Biochemist: The target is a Gammaproteobacteria protein of the N4 Gp49/phage Sf6 gene 66 family.

Target sequence: MTERVTQEHLESIITDKKFHRLTETLTICVLTLRNGFTVTGESACVSPATYNQEIGERIAFENAFNKLWQLEGYVLKNKLAGF

Starting nanobody: QVQLVESGGGLVQAGDSLRLSCAASGRTFGIKFSGWFRQALGKEREFVAVITRYLGITYYTDSVKGRFTISRDNAKNTVYLQMNSLKPEDTAVYYCARSDKPMTQDYYDESEYDYWGQGTQVTVSS

The predicted pose of the binder on its target:
Amino acid sequence: MTERVTQEHLESIITDKKFHRLTETLTICVLTLRNGFTVTGESACVSPATYNQEIGERIAFENAFNKLWQLEGYVLKNKLAGF
Amino acid sequence: QVQLVESGGGLVQAGDSLRLSCAASGRTFGIKFSGWFRQALGKEREFVAVITRYLGITYYTDSVKGRFTISRDNAKNTVYLQMNSLKPEDTAVYYCARSDKPMTQDYYDESEYDYWGQGTQVTVSS
Repeated sequence: MTERVTQEHLESIITDKKFHRLTETLTICVLTLRNGFTVTGESACVSPATYNQEIGERIAFENAFNKLWQLEGYVLKNKLAGF
Repeated sequence: QVQLVESGGGLVQAGDSLRLSCAASGRTFGIKFSGWFRQALGKEREFVAVITRYLGITYYTDSVKGRFTISRDNAKNTVYLQMNSLKPEDTAVYYCARSDKPMTQDYYDESEYDYWGQGTQVTVSS
């Protein structure tokens, strides 16, 4: 029984990852988890002149991914408590 | 709320290596990314490197790519800067900086960082 959430576990529950450039300065990452739940993250820059798609996608993914830690921590706590 | 303490600076010769450390204490739970900046005498402070907390995504200023490596140990709330093949132009005060906001694409801008250390001097003689 795992006592902690691991990054390997969080990576394993992601079933889809999509990116969208919503404005000239904003990239959104949408993660779909194996239970169908969705999580988003975003990255922005001040000027369109400094926009970089690869950098924006990596940052948006980081920001979406950091939300998974709290979500899966709650799930694990429930499991350990018998829920 | 967060206190940052840099260590590892010193006087070295060109070609040497140094490893800087930045230990954080206080309410470190919310830290999302960390970076290093440096300020040479008579110049503006400049971005050196950044690392994100969870995925460990890194970026570097061009002049240090291939020579410097930023890393982190989340369990110790510590960020490192391994500086190899040091040059006299690397002489500066090195500052650790951290943020509890989600990172943006403007990660090289000082205004993106909420917490700053006091700095540690690195001097590289030829």

Structural biologist: All structures and binding outcomes here are computed predictions, not measurements.

Biochemist: The first candidate puts K32D and D106Y into the nanobody. What happens?

Structural biologist: Lys32 rests against target Asn66, while Asp106 contacts target Cys45 and hydrogen-bonds to the Val46 backbone. The pair brings a large predicted loss. No reliable complex emerges, so contacts cannot explain it.

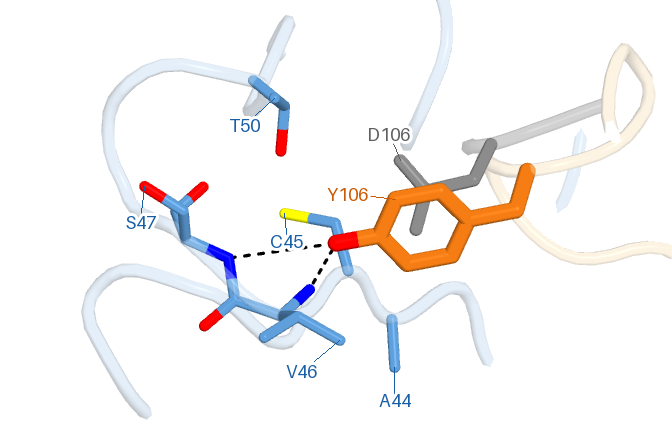
D106Y near target Cys45 and Val46, with the old side chain gray, the new orange and target residues blue. Each close-up shows one of several predicted models, with close polar atoms joined by dashes; only those that persist from model to model count as bonds in the text.

Biochemist: What about R53V with Y59K?

Structural biologist: Arg53's backbone hydrogen-bonds to target Glu62, and Tyr59 lies against target Ile55. This ranks worse. Valine loses that bond, and lysine, though still touching Ile55, probably suits its nonpolar surface less.

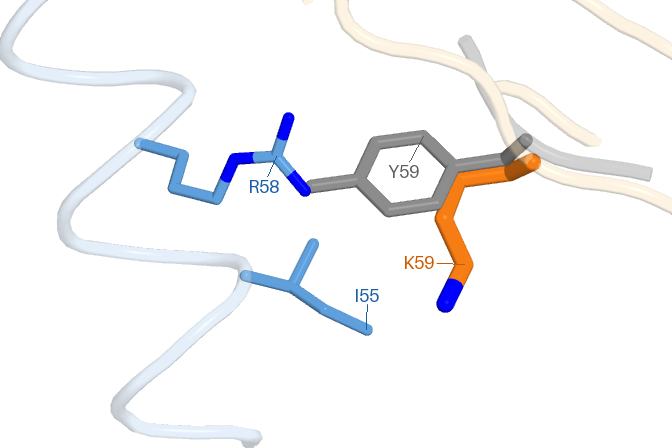
Y59K beside target Ile55 and Arg58.

Biochemist: And L55A with I57M?

Structural biologist: Leu55 contacts target Phe61, Glu62 and Phe65; Ile57 meets target Arg58. A loss is predicted. Methionine adds contact with Glu62, but alanine surrenders leucine's packing, and two neighboring backbone bonds to Glu62 disappear, suggesting a loosened CDR2 loop.

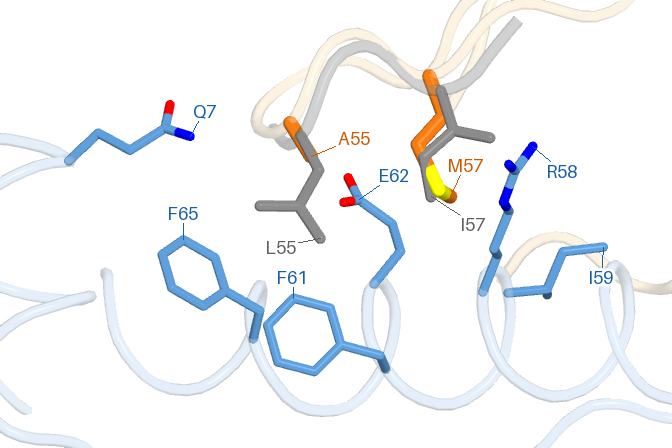
L55A and I57M near target Arg58, Phe61, Glu62 and Phe65.

Biochemist: How about L55V with T104S?

Structural biologist: Leu55 sits against those target phenylalanines, while Thr104 only grazes target Ala44 and Ile59. The candidate ranks worse. The same contacts persist, leaving the cause unclear.

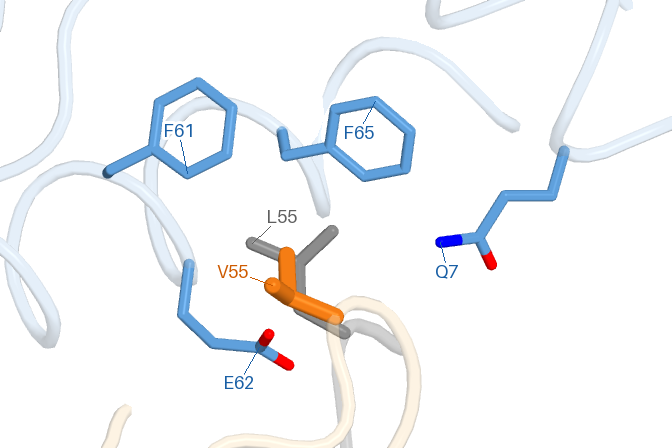
L55V beside target Phe61 and Phe65.

Biochemist: What do Y54N and L55F do?

Structural biologist: Tyr54 leans on target Asn66 and Trp69, next to Leu55's aromatic patch. There is a predicted gain, and both changes carry forward. Asn54 hydrogen-bonds to target Glu62, Asn66 and Trp69, and through its backbone to Gln7. Phe55 contacts target Glu11, Phe61 and Phe65. The polar network, the ring packing or both could be responsible.

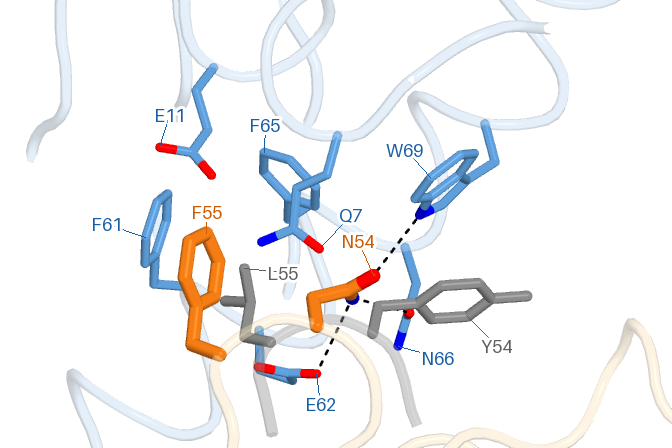
Y54N and L55F among target Phe61, Glu62, Phe65, Asn66 and Trp69.

Biochemist: Next, K32Y with T52N?

Structural biologist: Lys32 touches target Asn66, and Thr52 hydrogen-bonds to target Glu62. This ranks far worse than the best design so far. Both replacements keep those contacts, but binder Phe55 loses its backbone bond to Glu62, perhaps because the loop shifts.

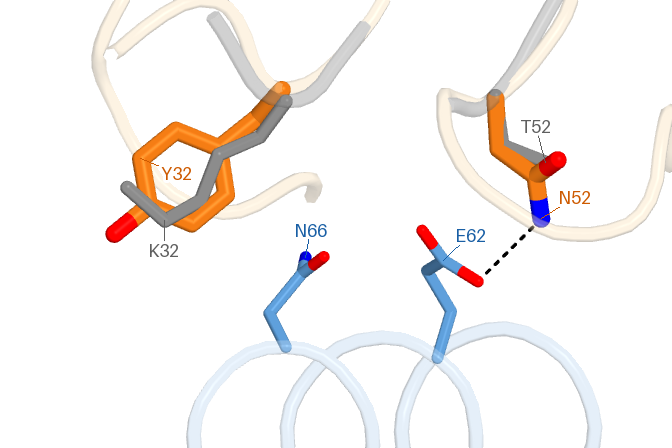
T52N and K32Y near target Glu62 and Asn66.

Biochemist: What about Q105K with D106Y?

Structural biologist: Gln105 hydrogen-bonds to the target backbone at Ala44 and Asn52, as Asp106 does at Val46. The result is a predicted loss. Tyrosine preserves aspartate's contacts, but lysine loses both of glutamine's bonds, which may weaken CDR3's hold.

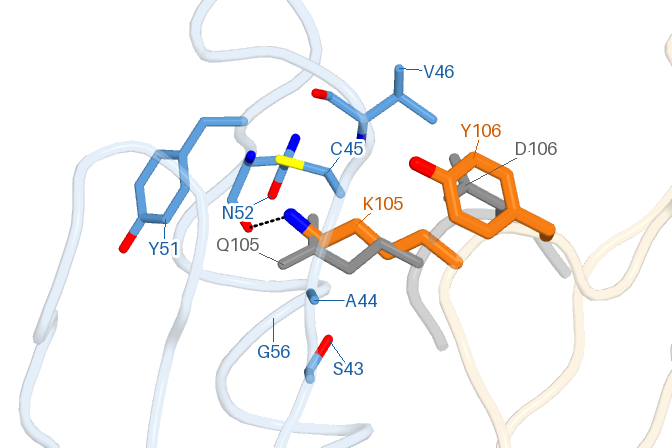
Q105K and D106Y near target Ala44, Val46 and Asn52.

Biochemist: And R53K with F55Y?

Structural biologist: Arg53 now touches target Trp69, and Phe55 occupies the aromatic patch. The predicted loss is large. Lysine gives up Trp69, while tyrosine adds a hydrogen bond to target Glu11. That bond may not repay the lost packing or the cost of burying a hydroxyl.

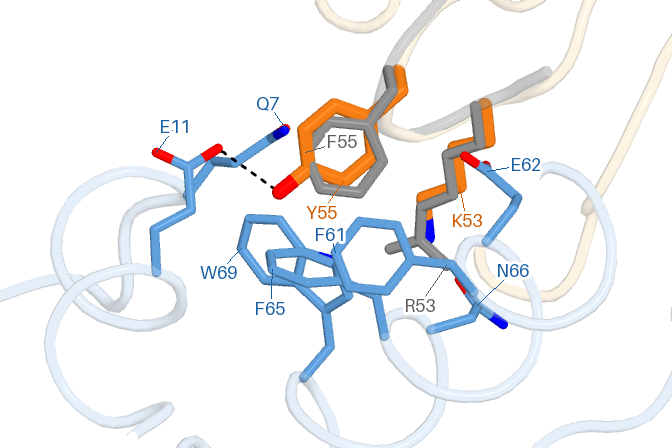
F55Y and R53K near target Glu11, Phe65 and Trp69.

Biochemist: How does F55E with D106F fare?

Structural biologist: Phe55 meets target Glu11 and both phenylalanines; Asp106 meets target Cys45 and Val46. It ranks far worse. Glu55 loses Phe65 and sits near Glu11, probably repelling it. Binder positions 105 and 106 also lose their bonds to the target backbone.

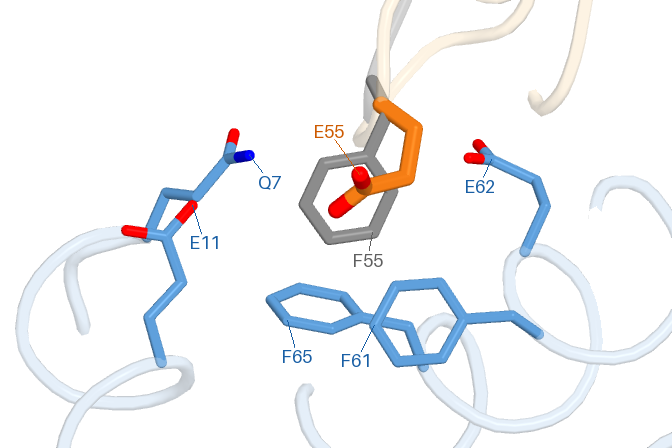
F55E beside target Glu11, Phe61 and Phe65.

Biochemist: What about Y59F with T104F?

Structural biologist: Tyr59 rests on target Ile55, and Thr104 skims the surface. A loss is predicted. Phe59 retains Ile55 and Phe104 settles against target Ser43 and Ala44, so the contacts offer no clear explanation.

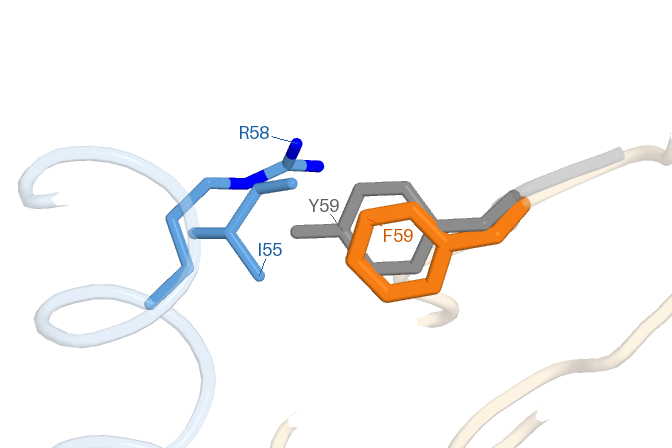
Y59F beside target Ile55 and Arg58.

Biochemist: And F29P with I57P?

Structural biologist: Phe29 brushes target Trp69, and Ile57 lies along target Arg58. This ranks far worse. Pro57 keeps its partner, while Pro29 has no lasting contact. Proline restricts the backbone and could distort either loop.

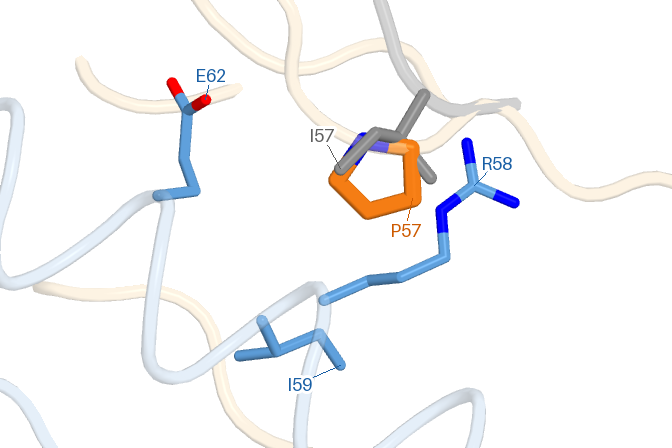
I57P near target Arg58 and Glu62.

Biochemist: What follows from T52S with I57F?

Structural biologist: Thr52 hydrogen-bonds to target Glu62, and Ile57 contacts target Arg58. The pair ranks better and joins the best design so far. The partners stay the same; serine may fit more easily, or the ring may cover arginine's long side chain better.

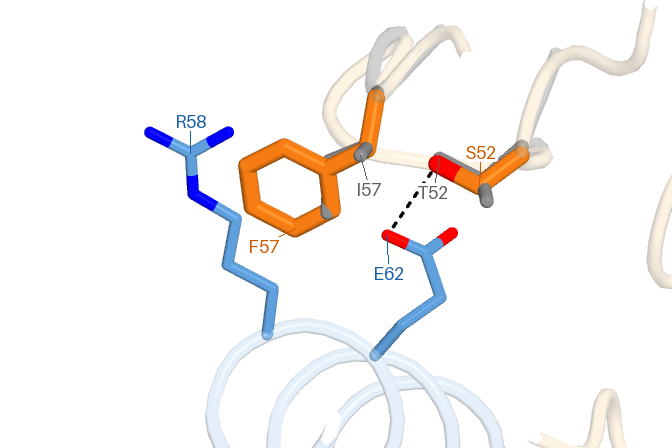
I57F and T52S beside target Arg58 and Glu62.

Biochemist: Next, N54Y with M103R?

Structural biologist: Asn54 holds its polar network, while Met103 touches target Ile59 and bonds through its backbone to target Asn63. A large predicted loss follows. Arg103 adds a salt bridge to target Glu62, but Tyr54 loses the bonds to Glu62, Asn66 and Trp69, which probably matter more.

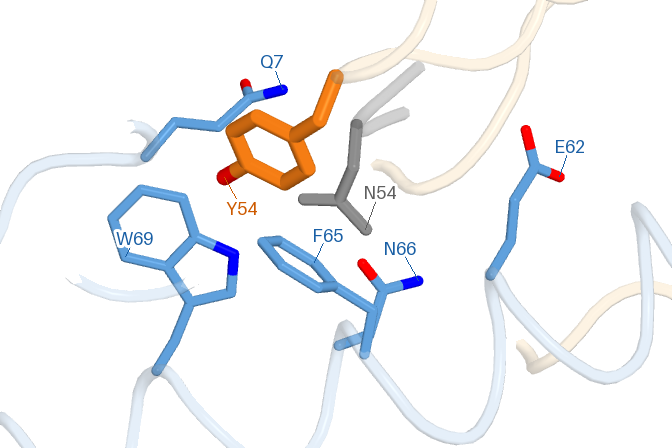
N54Y among target Glu62, Asn66 and Trp69.

Biochemist: How about S52Y with F55I?

Structural biologist: Ser52 bonds to target Glu62, and Phe55 covers the aromatic patch. The candidate ranks far worse. Its placement is too uncertain to read contacts, though crowding by tyrosine is plausible.

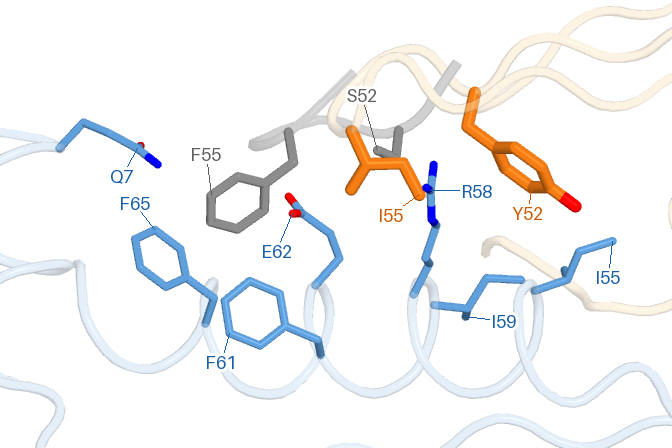
F55I and S52Y near target Phe61, Glu62 and Phe65.

Biochemist: And K32L with F55R?

Structural biologist: Lys32 meets target Asn66; Phe55 meets target Glu11, Phe61 and Phe65. The prediction is a large loss. Leucine hardly reaches Asn66, and arginine finds no stable partner, suggesting that the patch disfavors charge despite nearby Glu11.

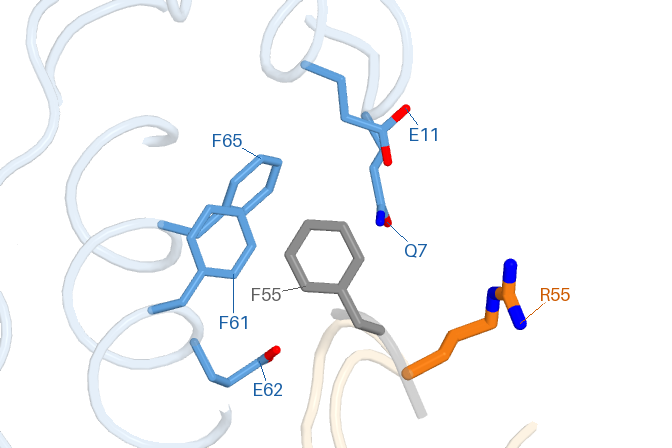
F55R with target Glu11, Phe61 and Phe65.

Biochemist: What about S52R with D106N?

Structural biologist: Ser52 bonds to target Glu62, and Asp106 to target Val46. This ranks far worse. Asn106 preserves its contacts and Arg52 forms a salt bridge with Glu62, but binder Lys32, Arg53 and Asn54 each lose an interaction. Arginine's bulk may displace its neighbors.

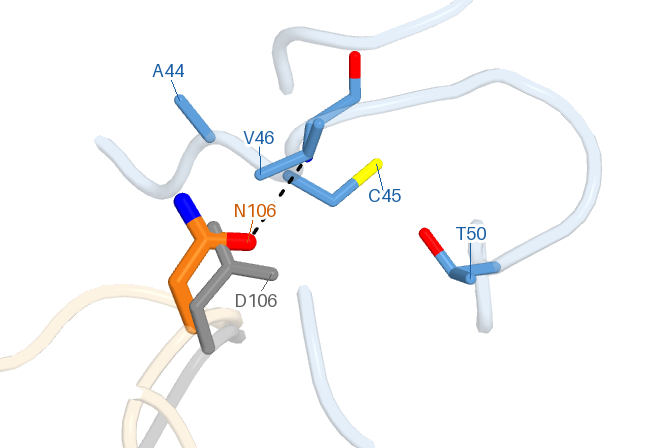
D106N beside target Cys45 and Val46.

Biochemist: And Y59W with Q105E?

Structural biologist: Tyr59 touches target Ile55, while Gln105 bonds to target Ser43, Ala44 and Asn52. This gives a predicted gain, and both changes stay. Trp59 spans target Ile55 and Arg58, and binder Phe57 now reaches Phe61 and Glu62. Glu105 touches target Ile59 but keeps only the Ser43 bond, and binder Arg53 and Asp106 each lose a bond. Broader packing may outweigh those losses.

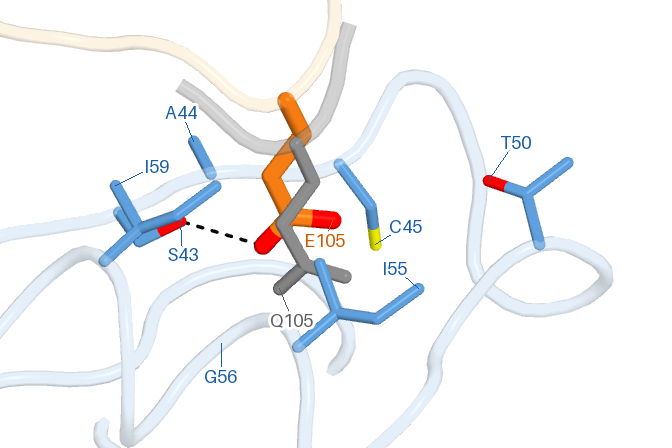
Q105E among target Ser43, Ala44, Ile55 and Ile59.

Biochemist: Which design is best overall?

Structural biologist: The one carrying T52S, Y54N, L55F, I57F, Y59W and Q105E. It ranks far better than the start, with a confidently predicted interface.

Final nanobody: QVQLVESGGGLVQAGDSLRLSCAASGRTFGIKFSGWFRQALGKEREFVAVISRNFGFTWYTDSVKGRFTISRDNAKNTVYLQMNSLKPEDTAVYYCARSDKPMTEDYYDESEYDYWGQGTQVTVSS

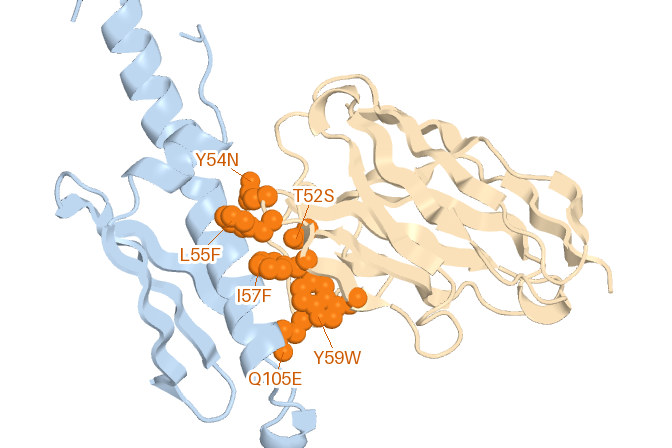
The final complex, with the target pale blue, the binder pale orange and changed side chains as orange spheres.

Biochemist: So what does this target want from a binder?

Structural biologist: The predictions favor a CDR2 fitted around target Glu62: a small hydroxyl side chain at binder position 52, and asparagine at 54 to link Glu62, Asn66 and Trp69. They favor aromatic packing alongside, with Phe55 on target Phe61 and Phe65, Phe57 on target Arg58, and Trp59 on target Ile55. Binder Lys32 and Arg53 support the Asn66 and Trp69 end, while Met103 covers target Ile59 and Glu105 meets the strand at target Ser43.

They disfavor bulk at 52, smaller or charged residues at 55, lysine at 105 and prolines at 29 and 57, although paired changes leave individual effects uncertain. An extra salt bridge or hydrogen bond is not expected to help when the surrounding fit suffers.